The site on this target, a PTS EIIB type-3 domain-containing protein from Eubacteriales, posed a mixed chemical problem. Nonpolar side chains lay among glycines, small polar residues and exposed backbone, so a binder had to cover greasy patches without stranding the hydrogen-bonding groups between them.

Target sequence: MKIYLFCSGGFSTSLLANKMSEAYKDKGRSDVTVEAMDFGSLDSVIEEADVIVLAPQIAWAKEQVEEDYPGKKVYLLTIQEFGSMDGNMIVEKIEKGE

Starting binder: SDEDLERMFLEMLRGFSEEEQEKGLELFREIERNVGKNVDDPEERAETMYEYMQVIVDMLREEERN

The predicted pose of the binder on its target:
């Protein structure tokens, strides 16, 4: 399962992606990858992406991504979720979304 | 330093209402605590906080437009 965390760039997004990866490993899910990417790179990875996670600074993109790629799972994080640096909480949100 | 970051953030909140400034400062302090627990290097902590400061400001600007 491939998860892409998108933002406008920066260190904080990579840190959260690493926390999410650690949370999946702790659950025994080494098959799950989490990568931080700039939103401009979405088209290059969208076909292989199973889950799209959007940082709050690009909240405007949620409707566009859902319209352009209607079969993809899209999650928009709140500032509280993004700033918590709680990889386990984000992973639980994704797993419950089905 | 920590005081310098908060001072800079308050300057970025200039022009927002008193309620919005209070909301922004609460988020800043909560995030600063989380960053302090997860990032050991002071310079990396400051860089991370700069990013969050911009996210908070952008969020407040979107709310103001409503």
């Amino acid at each position: 399962m491939k998860i892409y965390l998108f933002c406008s760039g920066g260190f904080s997004t990579s840190l959260l992606a690493n926390k999410m990866s650690e949370a999946y490993k702790d659950k025994g899910r080494s098959d799950v990858t989490v990568e931080a990417m700039d939103f401009g790179s979405l088209d290059s990875v969208i076909e292989e992406a199973d889950v799209i996670v959007l940082a709050p600074q690009i909240a405007w993109a949620k409707e566009q991504v859902e319209e352009d790629y209607p079969g993809k799972k899209v999650y928009l994080l709140t500032i509280q979720e993004f700033g918590s640096m709680d990889g386990n909480m984000i992973v639980e949100k994704i797993e419950k979304g089905e | 330093s920590d005081e310098d970051l908060e001072r800079m953030f308050l300057e970025m909140l200039r022009g927002f209402s008193e309620e919005e400034q209070e909301k922004g400062l609460e988020l800043f302090r909560e995030i600063e605590r989380n960053v302090g627990k997860n990032v050991d290097d002071p310079e990396e902590r400051a860089e991370t906080m700069y990013e969050y400061m911009q996210v908070i400001v952008d969020m407040l600007r979107e709310e103001e437009r409503n």

All structures and binding effects described here were predicted by computation, and none should be taken as an experimental result.

The starting minibinder, 66 residues long, met the target with its second and third helices. Helix 2 ran along target I79, Q80 and G83 to M85 and reached target K19. Helix 3 spanned target G10 to S12, P56, Q57, I79 and F82. Every substitution below was made in the binder, on the current lead, which at first was this starting design.

## Trial 1: E51K and Y52R

Making E51K and Y52R together scored below the starting design, and both were dropped. On helix 3, E51 had hydrogen-bonded to target S12 and the backbone of F11 and S12, while Y52 had packed around target F82 and bonded to its backbone. The variant could not be placed on the target reliably, so its contacts were unknown. Lysine cannot accept hydrogen bonds as a carboxylate does, a plausible cause, although the two changes were not separated.

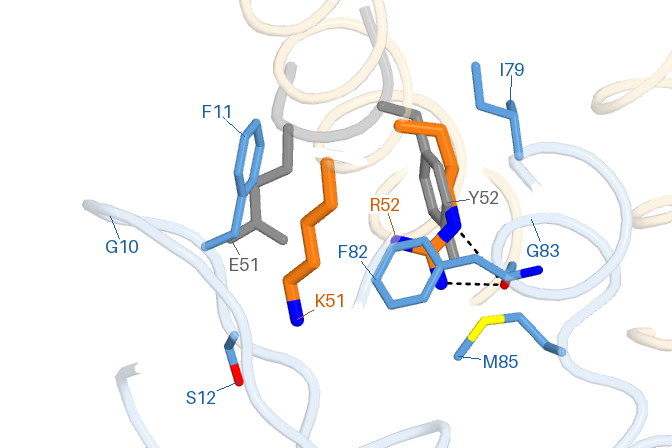
E51K and Y52R near target G10, F11, S12, F82, G83 and M85, with old side chains gray, new ones orange and target residues blue. Only one of the repeated predictions is pictured each time, with dashes for its possible hydrogen bonds; some don't hold up in repeat predictions, and the text doesn't count them.

## Trial 2: V55I

V55I scored about level with the starting design and was not kept. In helix 3, valine had touched target P56, Q57 and I79. Isoleucine held Q57 and I79 but lost P56, so its extra carbon found no new partner.

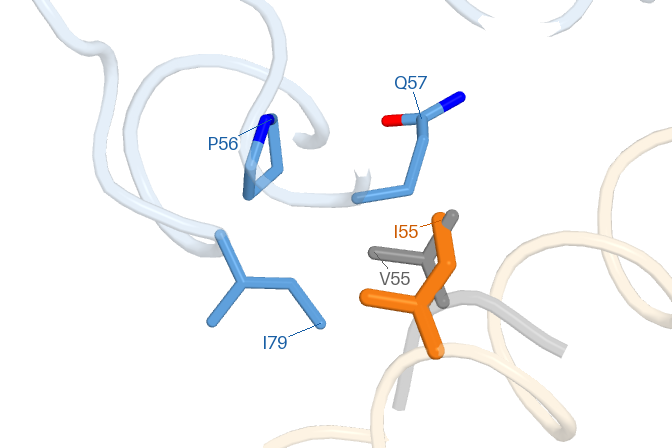
V55I beside target P56, Q57 and I79.

## Trial 3: M59I

With M59I, the design scored above the start and became the current lead. Methionine, late in helix 3, had rested on target I79 alone, whereas isoleucine also reached target P56. A branched, less flexible side chain may have fitted better between these nonpolar residues. Elsewhere, target M85 traded contact with binder Y52 for contact with V35.

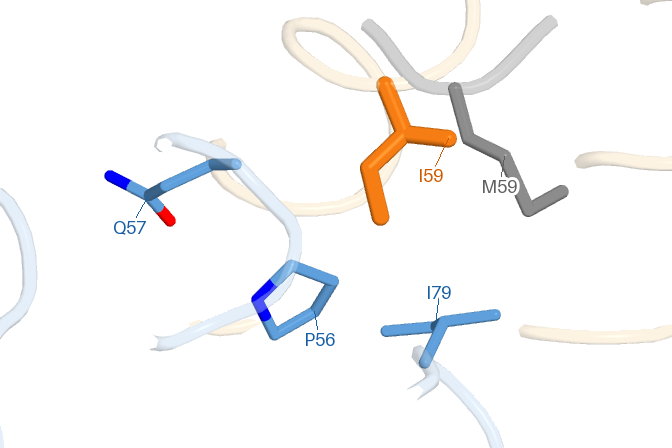
M59I with target P56, Q57 and I79.

## Trial 4: T48V and Y52M

The helix 3 pair T48V and Y52M scored above the current lead, and both were carried forward. Threonine had only grazed target L15. Valine, similar in shape but without the hydroxyl, packed against target F11 and M85, which likely suited that greasy patch. M52 stayed on target F82 and G83 while giving up tyrosine's hydrogen bond to the F82 backbone.

Helix 2 contacts shifted too: binder N38 gained hydrogen bonds to target K19 and the S84 backbone, and binder N34 lost its bond to the G83 backbone. Neither substitution could be credited alone.

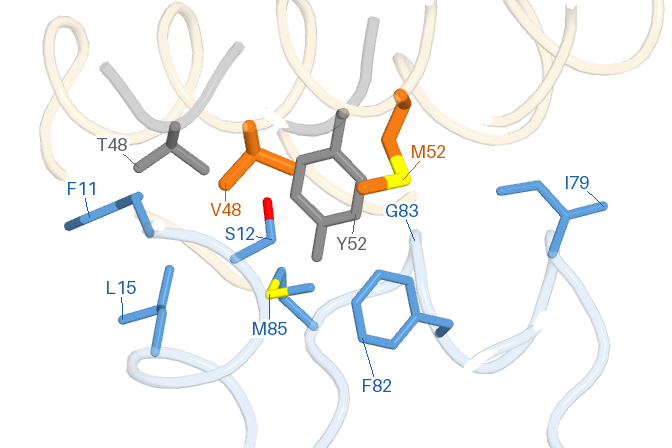
T48V and Y52M among target F11, L15, F82, G83 and M85.

## Trial 5: I31F, E44Q and E47D

I31F, E44Q and E47D together scored far below the current lead. On helix 2, F31 added target Q80 to isoleucine's contacts with I79 and G83, and on helix 3, Q44 and D47 both remained on target F11. However, binder M52 lost target G83 and binder N38 lost target D86. The bulky ring may have crowded the close approach to G83, though no substitution was isolated.

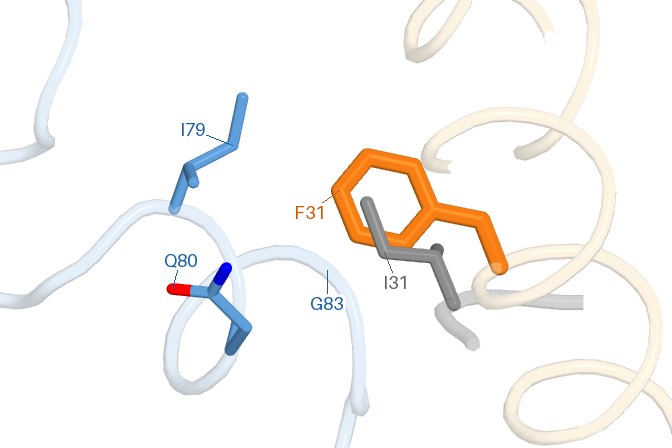
I31F against target I79, Q80 and G83.

## Trial 6: E30K and V35Y

Combining E30K with V35Y on helix 2 gave a design that scored far below the current lead. Position 30 barely reached target Q80 with either charge. Valine had brushed target G83 and S84, and the much larger tyrosine brushed only G83. Binder L27 and N34 lost their packing on target Q80 and S84, respectively, suggesting that the helix sat less snugly.

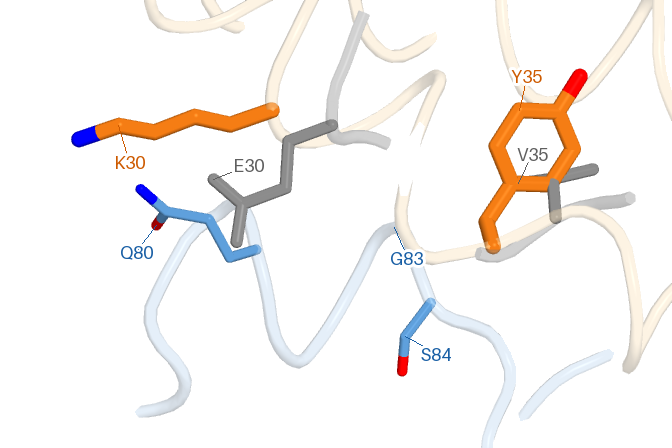
E30K and V35Y near target Q80, G83 and S84.

## Trial 7: E47Q

E47Q scored on a par with the current lead, which stayed in place. Glutamine packed on target F11 just as glutamate had. The contact probably relied on the side chain's carbons rather than its charge.

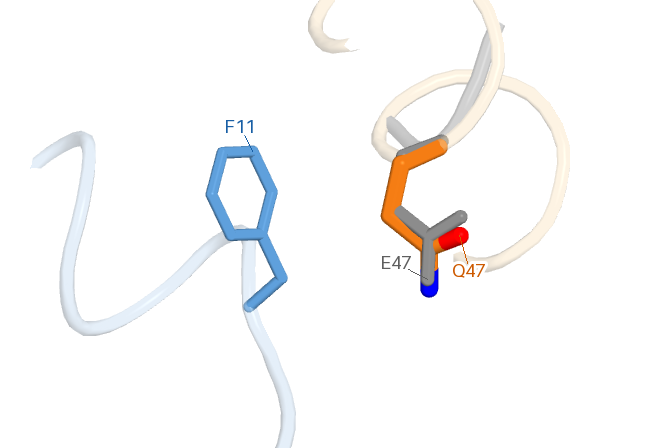
E47Q next to target F11.

## Trial 8: E44D

E44D scored neither clearly above nor below the current lead and was set aside. Aspartate, one carbon shorter, still reached target F11, so this contact seemed not to need glutamate's full length.

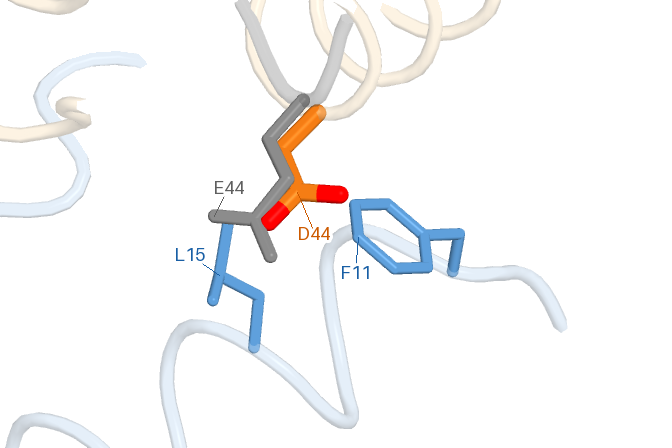
E44D with target F11 and L15.

## Trial 9: I59R

I59R scored above the current lead and replaced it. Arginine kept isoleucine's packing on target I79 and added a hydrogen bond to the backbone of target P56. Its aliphatic stem could cover a nonpolar side chain while its tip donated to a carbonyl. That combination apparently outweighed the loss of binder I31's contact with I79.

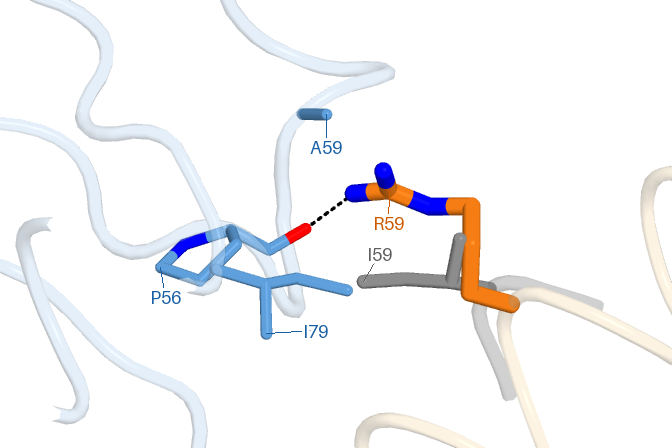
I59R beside target P56, A59 and I79.

## Trial 10: N34K, V35R and E51Y

Together, N34K, V35R and E51Y scored below the current lead. K34 stayed on target S84, and R35 packed there too, where valine had barely touched. Y51 lay against target S12 and F82 and hydrogen-bonded to Q57, but glutamate's bonds to S12 and the F11 and S12 backbone were gone. Binder V48 also lost target F11. Losing the carboxylate was a likely cost, though it was not tested alone.

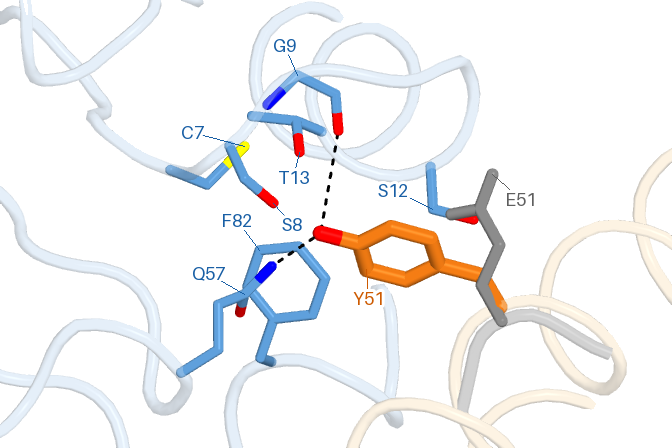
E51Y amid target C7, S8, G9, S12, T13, Q57 and F82.

## Trial 11: E11R, E30F and V55I

The combination of E11R, E30F and V55I scored above the current lead, and all three were adopted. Binder position 11, on helix 1, had no lasting target contact before or after. F30 packed on target Q80 as glutamate had in this lead, but offered a broad, flat face. I55 kept target Q57 and I79 and now reached F82. Since V55I had been neutral in trial 2, the gain may have come from its companions or from its changed surroundings.

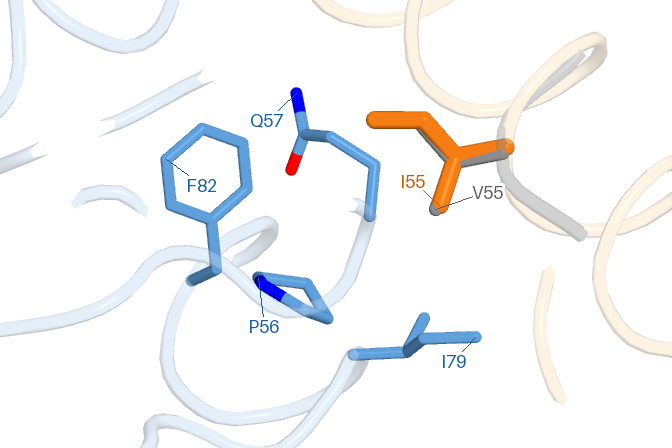
V55I with target P56, Q57, I79 and F82.

## Trial 12: F30L

On its own, F30L scored below the current lead. Leucine still packed on target Q80, and binder L27 gained target I79, so the contacts did not explain the drop. An aromatic ring may lie against the glutamine more favorably than a branched aliphatic group does.

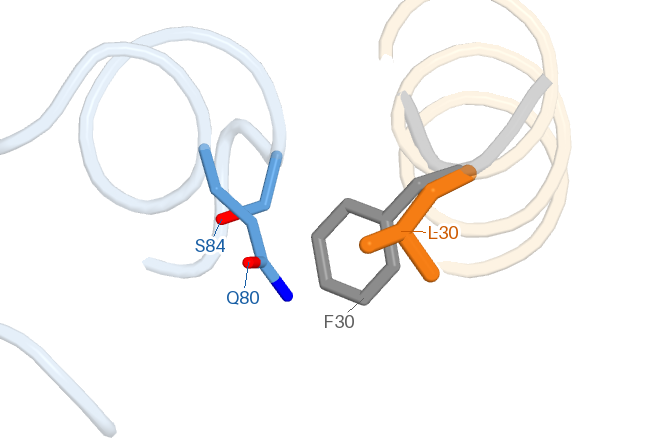
F30L near target Q80 and S84.

## Trial 13: E44Y and I56A

A variant carrying E44Y and I56A on helix 3 scored far below the current lead. Y44 remained on target F11, and binder position 56 only skimmed target I79 either way. Binder L27, V35 and V48 even gained contacts, leaving the fall unexplained at the interface. One possibility was that trimming isoleucine to alanine weakened the binder's own core.

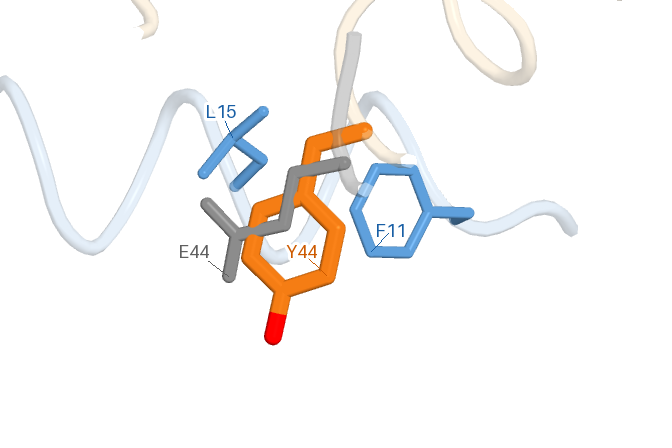
E44Y beside target F11 and L15.

## Trial 14: N34S and E47K

N34S with E47K scored about the same as the current lead, and neither was retained. S34 kept asparagine's packing on target S84 and added a hydrogen bond to its backbone. K47 stayed on target F11 despite the reversed charge, consistent with charge mattering little there.

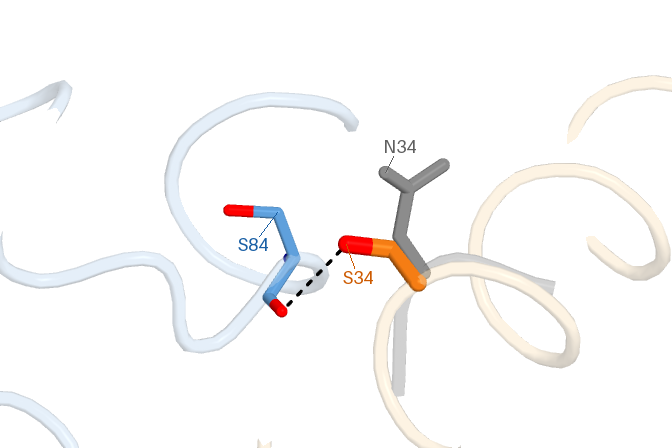
N34S against target S84.

## Trial 15: N38Y and R59W

N38Y and R59W scored far below the current lead when introduced together. Y38 kept the main-chain hydrogen bond to target K19 and the packing on M85 and D86, but exchanged asparagine's bond to the S84 backbone for one to D86. W59 still covered target I79 but lost the bond to the P56 backbone. Both rings thus removed a link to the target's main chain, and either could have been responsible.

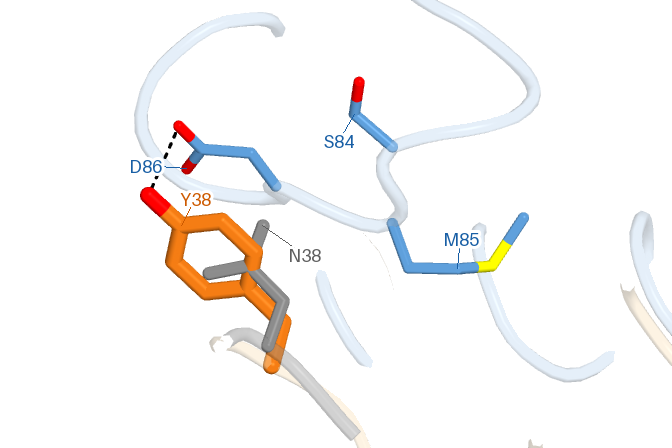
N38Y with target S84, M85 and D86.

## Trial 16: K23E, F30E and R59M

With K23E, F30E and R59M, the design scored below the current lead. Position 23, on helix 2, made no stable target contact in either form. E30 only grazed target Q80, where the ring had packed, and M59 kept target I79 but could not donate a hydrogen bond to P56. Both losses agreed with earlier trials, but their shares were unresolved.

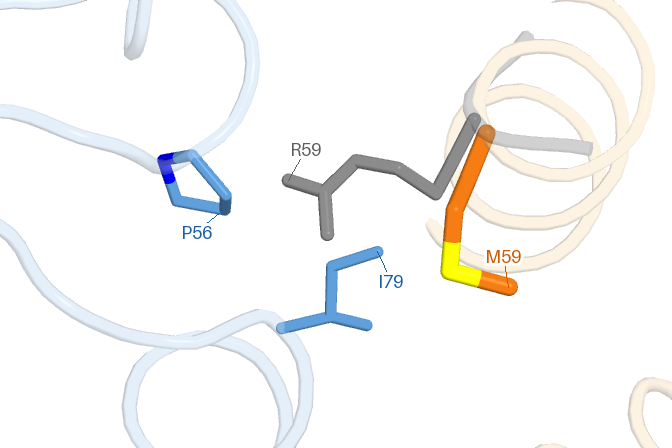
R59M beside target P56 and I79.

## Trial 17: N34A

N34A scored level with the current lead and was not taken up. Alanine's methyl group was enough to maintain packing on target S84, suggesting that the amide contributed little in this background.

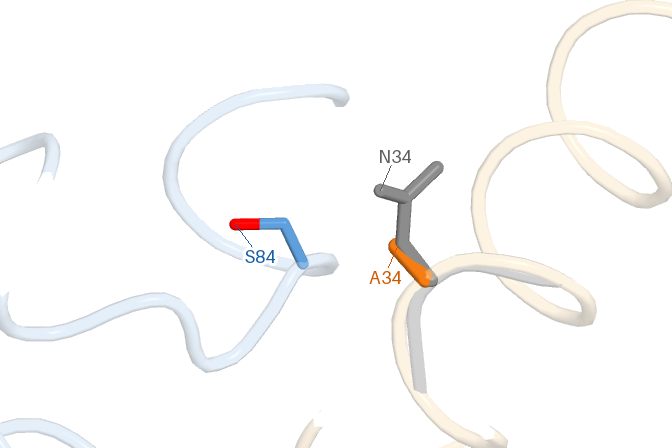
N34A next to target S84.

## Trial 18: F30E, E47M and M52F

The set F30E, E47M and M52F scored below the current lead. E30 again hardly reached target Q80, while M47 stayed on target F11. F52 added target I79 to methionine's contacts with F82 and G83. Because the ring at position 30 was removed at the same time, the value of that wider packing remained unclear.

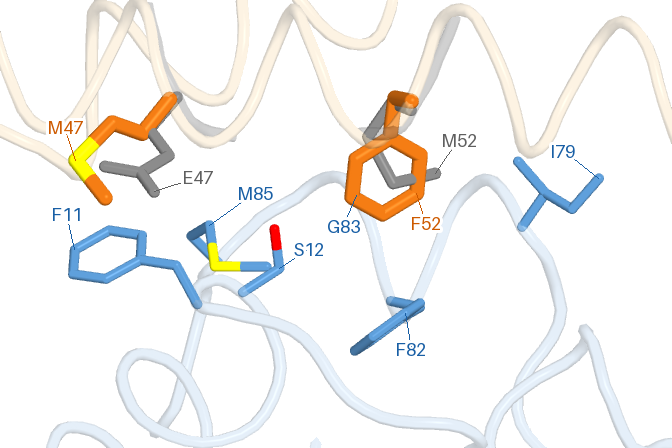
M52F and E47M among target F11, S12, I79, F82, G83 and M85.

## Trial 19: F30E and I55L

Pairing F30E with I55L scored below the current lead. Packing on target Q80 faded once more to a light touch. Leucine, branched farther from the backbone than isoleucine, kept target Q57 and I79 but swapped F82 for P56. The loss at position 30 could have accounted for the result, so leucine itself was not shown to be harmful.

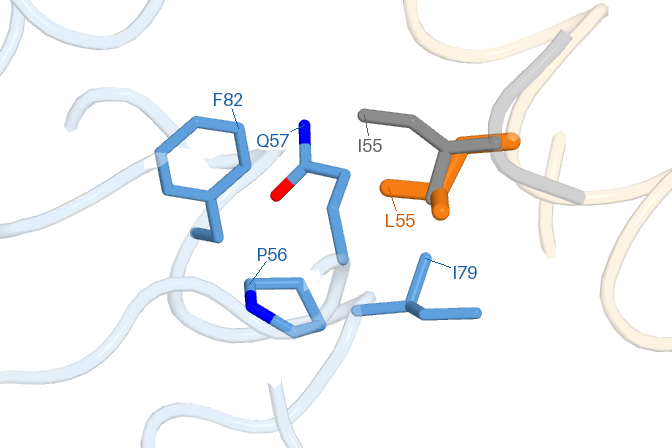
I55L with target P56, Q57, I79 and F82.

## The final design

The best design was the lead from trial 11, carrying E11R, E30F, T48V, Y52M, V55I and M59R, the last by way of isoleucine. It scored far above the start, and its interface was predicted with confidence.

Final binder: SDEDLERMFLRMLRGFSEEEQEKGLELFRFIERNVGKNVDDPEERAEVMYEMMQIIVDRLREEERN

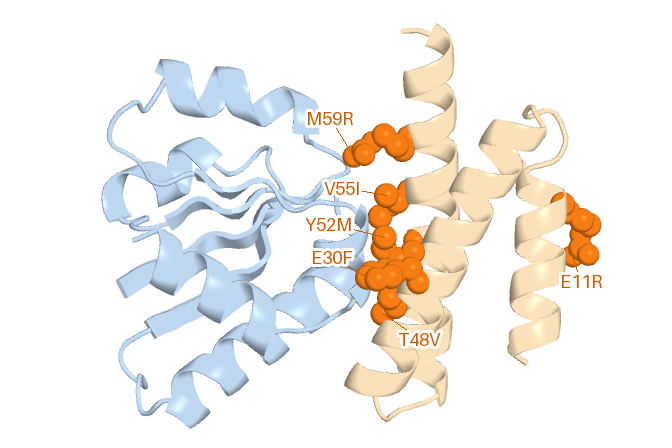
The final complex, with the target pale blue, the binder pale orange and side chains that differ from the start as orange spheres.

## What the predictions favored

The predictions favored nonpolar packing held between hydrogen bonds to the target's backbone. On helix 3, the best design used binder E51 to bond to target F11 and S12, and R59 to bond to P56 while covering I79. Between and beside them sat medium-sized nonpolar residues: V48 on target F11 and M85, M52 on F82 and G83, and I55 on Q57, I79 and F82. On helix 2, binder N38 linked to target K19 and S84, L27 and I31 supplied aliphatic packing, and position 30 preferred phenylalanine to leucine against target Q80. Only the preferences at 30 and 59 rested on single substitutions that changed the outcome.

Binder position 34 tolerated small residues, 44 accepted a shorter acid, and 47 appeared indifferent to charge. The predictions argued against replacing E51, N38, R59 or F30, placing aromatic rings at 31, 35 or 44, or shrinking I56, although most of these warnings came from combined substitutions. Extra contacts alone did not ensure better predicted binding, and the safer course was to add packing while preserving the hydrogen bonds that the best design made to the target's backbone.